# A minibinder for the Nocardiopsis anti-sigma factor antagonist

Target, the anti-sigma factor antagonist from Nocardiopsis: MPDLTIASALHQSGLVLILDGEIDMATEAHFQDATTGALTTQPFGRVVLDCTDLRFIDSSGLRVLIRAHKFAKEQRALLVIAAAPPRVLQTLRITSLDTRIPVFGSVSQALAAPQTA

Starting binder: SEEEKFKKLIKELEELEKQGKSPNLVKEIEERKELMKSIRKIKDEEDREELIRLTVENLEKLIERIKKQ

All structures and effects on binding described here were computed predictions, not measurements.

## Side chains along binder helices 2 and 3

The first variant, R32Y in helix 2 of the binder, was predicted to weaken binding greatly. The arginine had rested against target I94, close to the like charge of target R93. Tyrosine kept the I94 contact and removed the apparent repulsion, so the contacts did not explain the loss. The starting design remained the template.

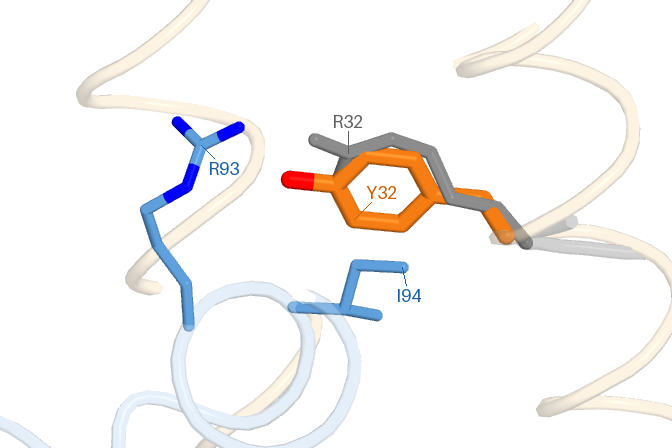
R32Y near target R93 and I94, with the old side chain in gray, the new one in orange and target residues in blue. Each close-up shows one of several predicted models, with close polar atoms joined by dashes; some don't hold up in repeat predictions, and the text doesn't count them.

The calculation strongly disfavored L51F, in helix 3. Leucine had packed against target L62 and I66, and phenylalanine also reached target R63 and L97. Binder S38 and N58 gained hydrogen bonds, but binder L54 lost its backbone hydrogen bond to target S96, and binder E57 its salt bridge to target R100. Accommodating the ring may have disturbed the surrounding fit.

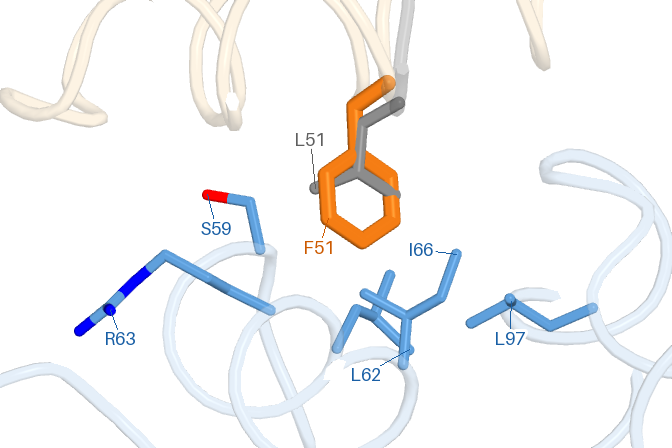
L51F with target S59, L62, R63, I66 and L97.

E57M, farther along helix 3, was predicted to be neutral and was not kept. Methionine gave up the salt bridge to target R100 and only grazed that residue and target S96, while binder S38 gained a hydrogen bond to the backbone of target S59. The salt bridge appeared dispensable.

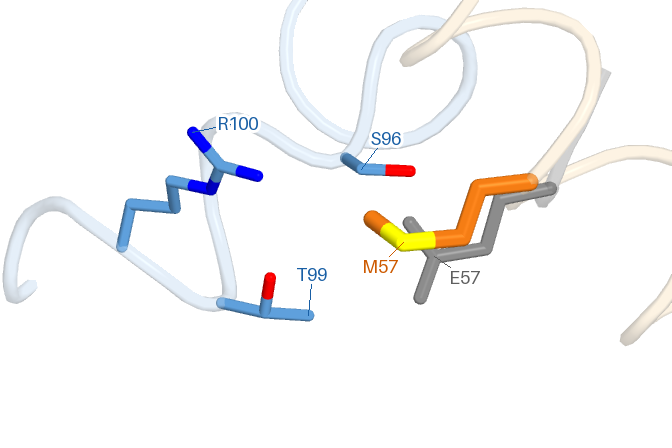
E57M with target S96, T99 and R100.

The helix 3 substitution D47Y was expected to hurt binding badly. Aspartate had formed salt bridges with target R63 and R67, whereas tyrosine simply lay against target R63 and I66. An uncharged ring was probably a poor replacement for a carboxylate that paired with two arginines at once.

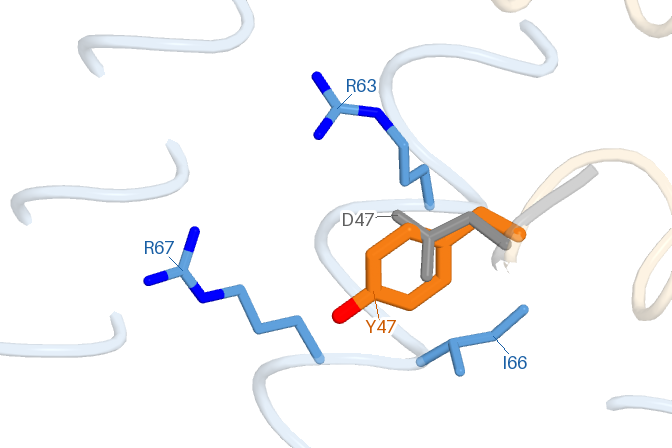
D47Y with target R63, I66 and R67.

E31L, in helix 2, was predicted to strengthen binding. Glutamate had packed against target Q90 and hydrogen-bonded to it. Leucine lost the hydrogen bond but extended the packing to target I94, and covering this nonpolar side chain plausibly outweighed the loss. The salt bridge from binder E57 to target R100 also disappeared. This variant became the template.

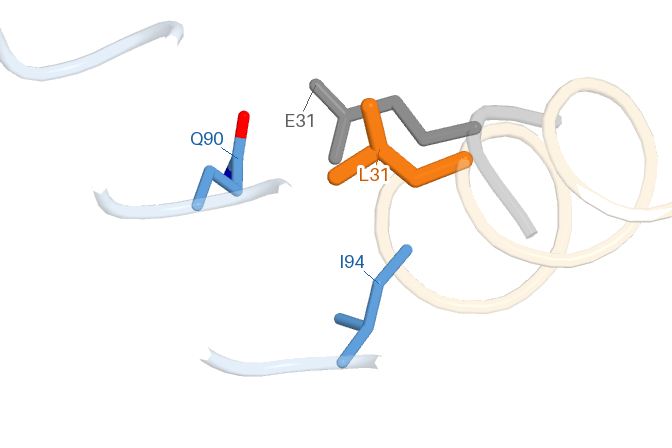
E31L with target Q90 and I94.

## The middle of binder helix 3

E49D made no appreciable difference to predicted binding and was set aside. Neither glutamate nor the shorter aspartate held a steady contact with the target, and the substitution preserved the charge.

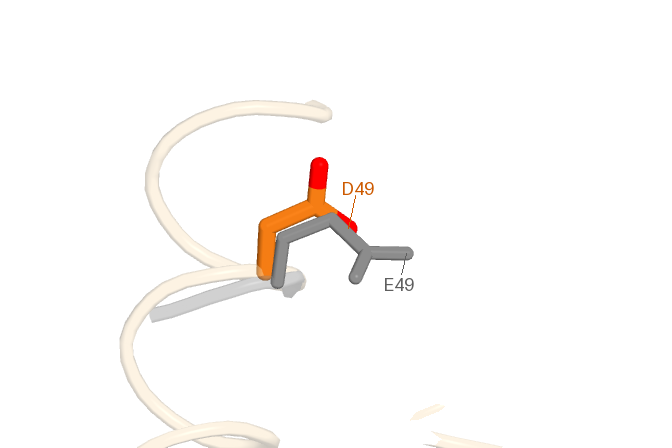
E49D, with no target residue near enough to be drawn.

L51N was predicted to be highly deleterious. In the template, leucine lay against target L62, R63 and I66; with asparagine, the binder could not be placed on the target with confidence. There were thus no reliable new contacts to compare, but a small polar amide probably suited this largely nonpolar patch poorly.

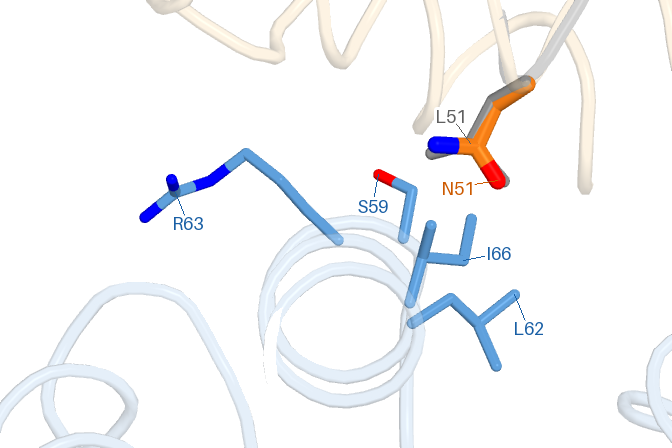
L51N, laid onto the template's pose, with target S59, L62, R63 and I66.

At the same position, L51W was predicted to diminish binding. Tryptophan still touched target L62 and R63 but traded I66 for T95. Binder I42 lost contact with target S59, and binder D44 and D47 both lost their salt bridges to target R67. The bulky indole may have shifted the neighboring loop and the start of helix 3.

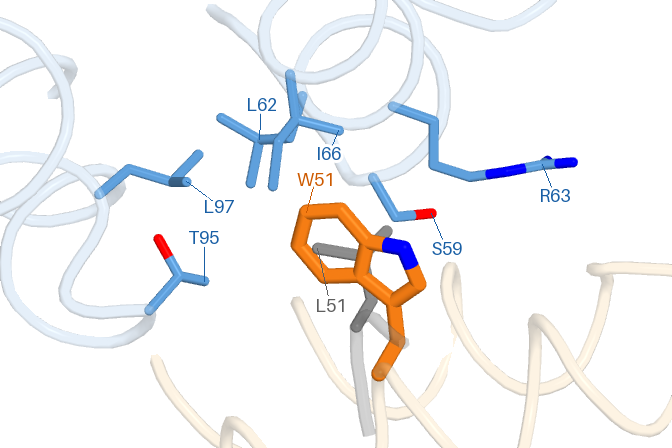
L51W with target S59, L62, R63, I66, T95 and L97.

## The end of binder helix 2 and the adjoining helix

The calculation was indifferent to E34A, in helix 2, and the template stayed as it was. Neither residue engaged the target consistently, so trimming the side chain removed no stable interface contact.

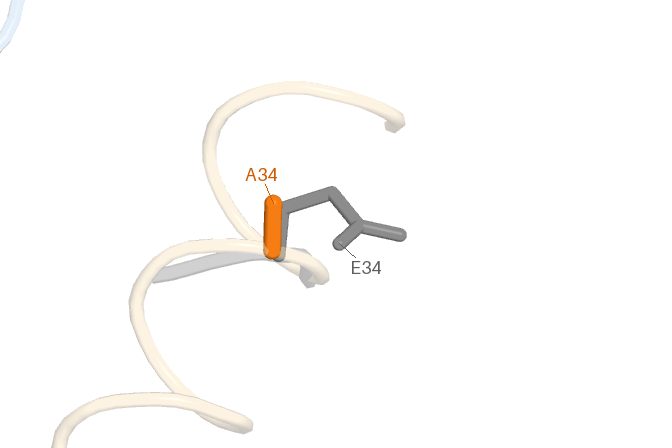
E34A, with no target residue close enough to show.

One turn along, S38L was predicted to weaken binding sharply. Serine had hydrogen-bonded to both the side chain and the backbone of target S59. Leucine retained only the bond made by the binder's own backbone, which suggested that this site needed a side chain capable of hydrogen bonding.

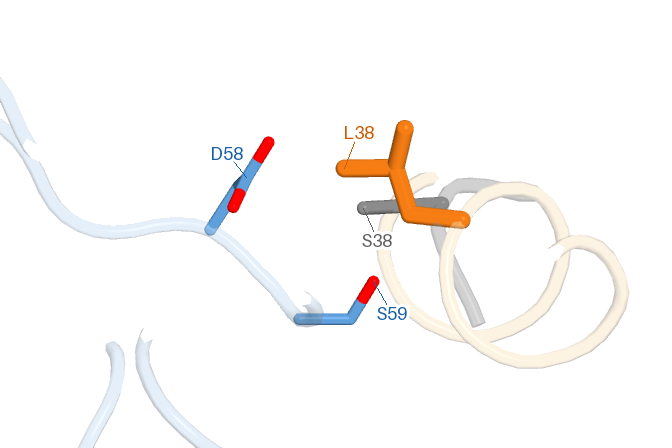
S38L with target D58 and S59.

L51F, now made on the template carrying E31L, was again strongly disfavored by the calculation. Phenylalanine kept leucine's contacts with target L62, R63 and I66 and added L97. This time nothing was lost elsewhere, so the bonds broken in the earlier variant could not be the whole explanation. A mismatch in shape was possible, but the contacts did not reveal the cause.

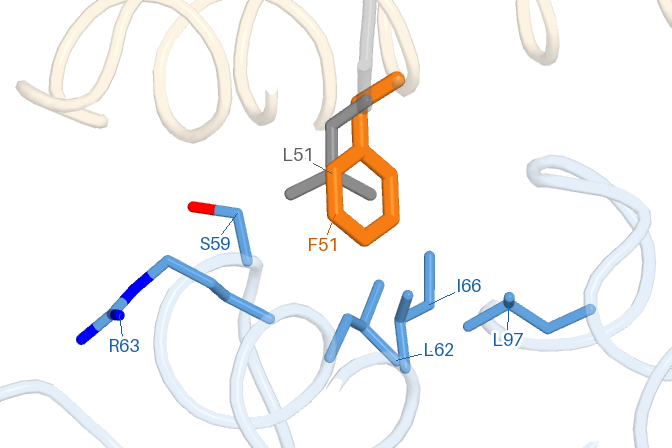
L51F among target S59, L62, R63, I66 and L97.

## The face of binder helix 2 opposite target I94

R32S was predicted to leave binding about the same and was not adopted. Serine removed the positive charge near target R93 but only brushed target I94, where arginine had packed. Binder E57 regained its salt bridge to target R100, while binder N58 lost its hydrogen bond to the backbone of target R93. These changes may have offset one another.

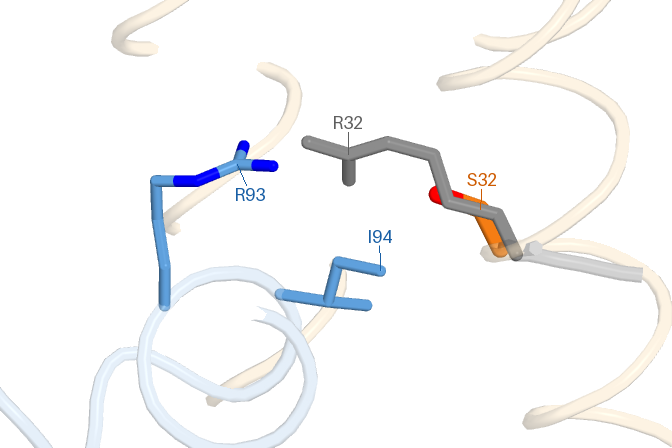
R32S with target R93 and I94.

A large drop in binding was predicted for L35S. Leucine had packed against target I94, whereas serine made only glancing contact with target I94 and T95. With no other contacts changed, the likely cause was the loss of hydrophobic packing.

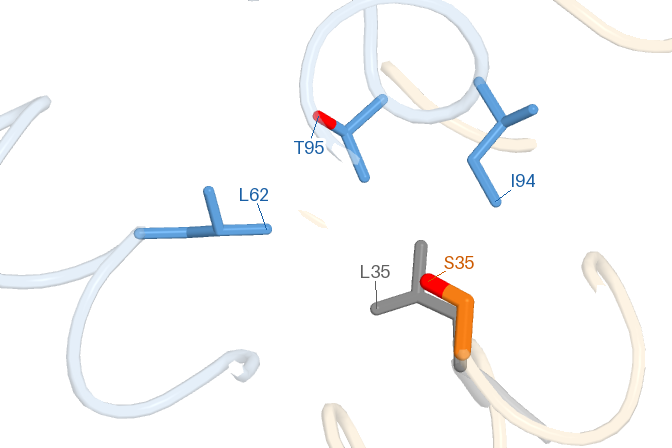
L35S with target L62, I94 and T95.

L31Y was expected to hurt binding. Tyrosine preserved the packing against target Q90 and I94 and added a hydrogen bond to target T91, and binder E57 again paired with target R100. However, target R93 lost its salt bridge to binder E28, along with its proximity to binder R32. The larger ring may have unsettled this region by more than the new bonds repaid.

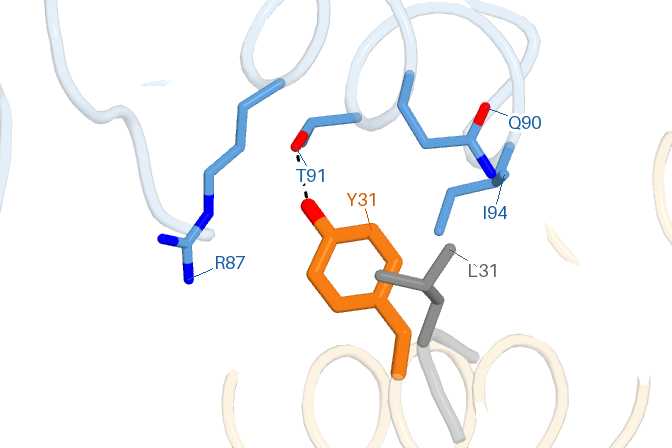
L31Y with target R87, Q90, T91 and I94.

## Positions on binder helices 1 and 2

S38D was predicted to boost binding. Aspartate maintained all of serine's hydrogen bonds with target S59 and also packed against it, while the salt bridge from binder E57 to target R100 returned. A carboxylate is a strong hydrogen-bond acceptor, which may have outweighed the nearby negative charge of target D58. This variant, carrying both E31L and S38D, became the template.

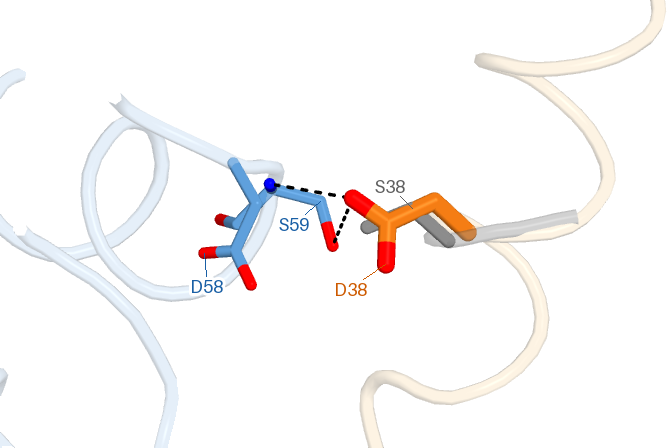
S38D with target D58 and S59.

In helix 1, K18R was predicted to be neutral and was not retained. It exchanged one positive side chain for another at a position where neither made lasting contact with the target.

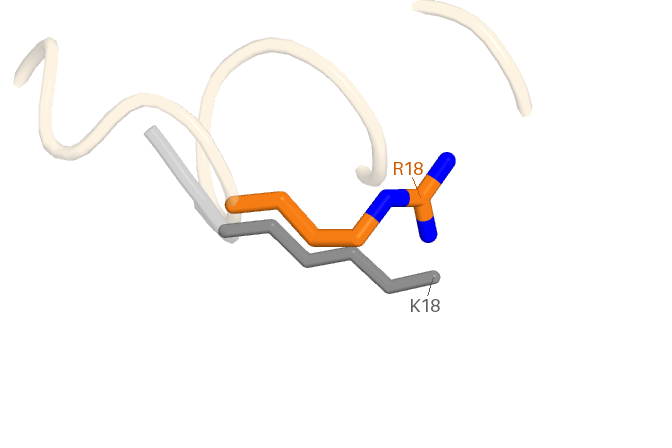
K18R, with no target residue near enough to appear.

The calculation heavily disfavored R32K. Lysine no longer sat near target R93 and scarcely reached target I94, although binder L54 gained contact with target L97. Reduced I94 packing was not a sufficient explanation: on earlier templates, serine had lost it without penalty and tyrosine had kept it yet fared badly. The contacts left this position's preferences unexplained.

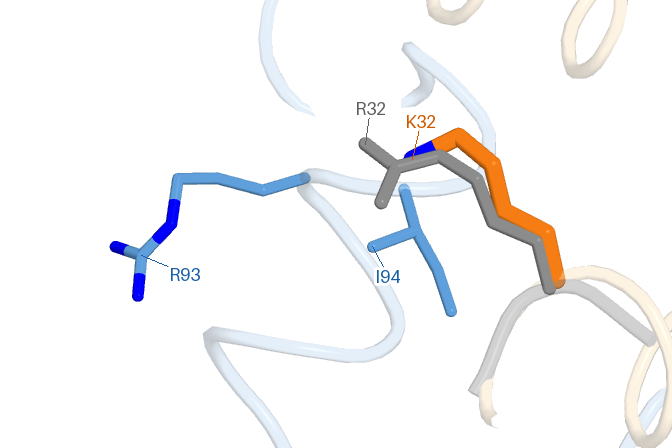
R32K with target R93 and I94.

## The whole interface

The best design combined E31L and S38D, and the calculation favored it over the starting binder by a wide margin.

Final binder: SEEEKFKKLIKELEELEKQGKSPNLVKEIELRKELMKDIRKIKDEEDREELIRLTVENLEKLIERIKKQ

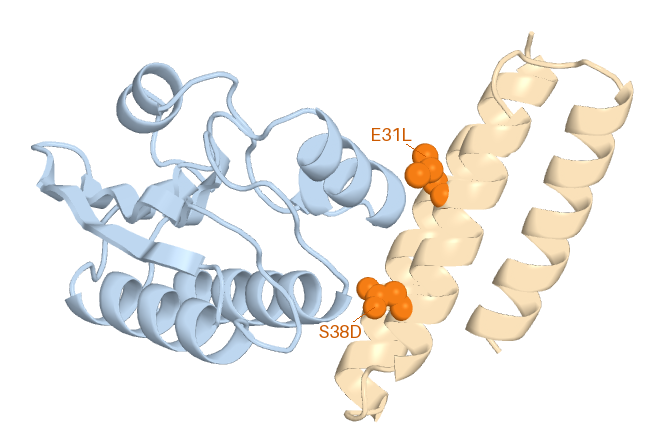
The final complex, with the target in pale blue, the binder in pale orange and the side chains changed by E31L and S38D as orange spheres.

The predictions favored leucine at three binder positions: 31 by target Q90, 35 against target I94 and T95, and 51 against target L62 and I66. The contact between binder L31 and target I94 did not persist in the final model, so its role was uncertain. Among polar residues, they favored aspartate at binder position 38, hydrogen-bonded to target S59, and at 47, paired with target R63 and R67. Binder position 32 accepted arginine or serine, and the substitutions tried at 18, 34, 49 and 57 mattered little.

The changes to avoid in the binder, according to the calculation, were aromatic rings at 31, 32, 47 and 51, small polar residues at 35 and 51, leucine at 38 and lysine at 32. Overall, the predictions for this target favored medium-sized aliphatic side chains on its nonpolar patches, with short acidic ones facing its S59 and its R63 and R67 pair.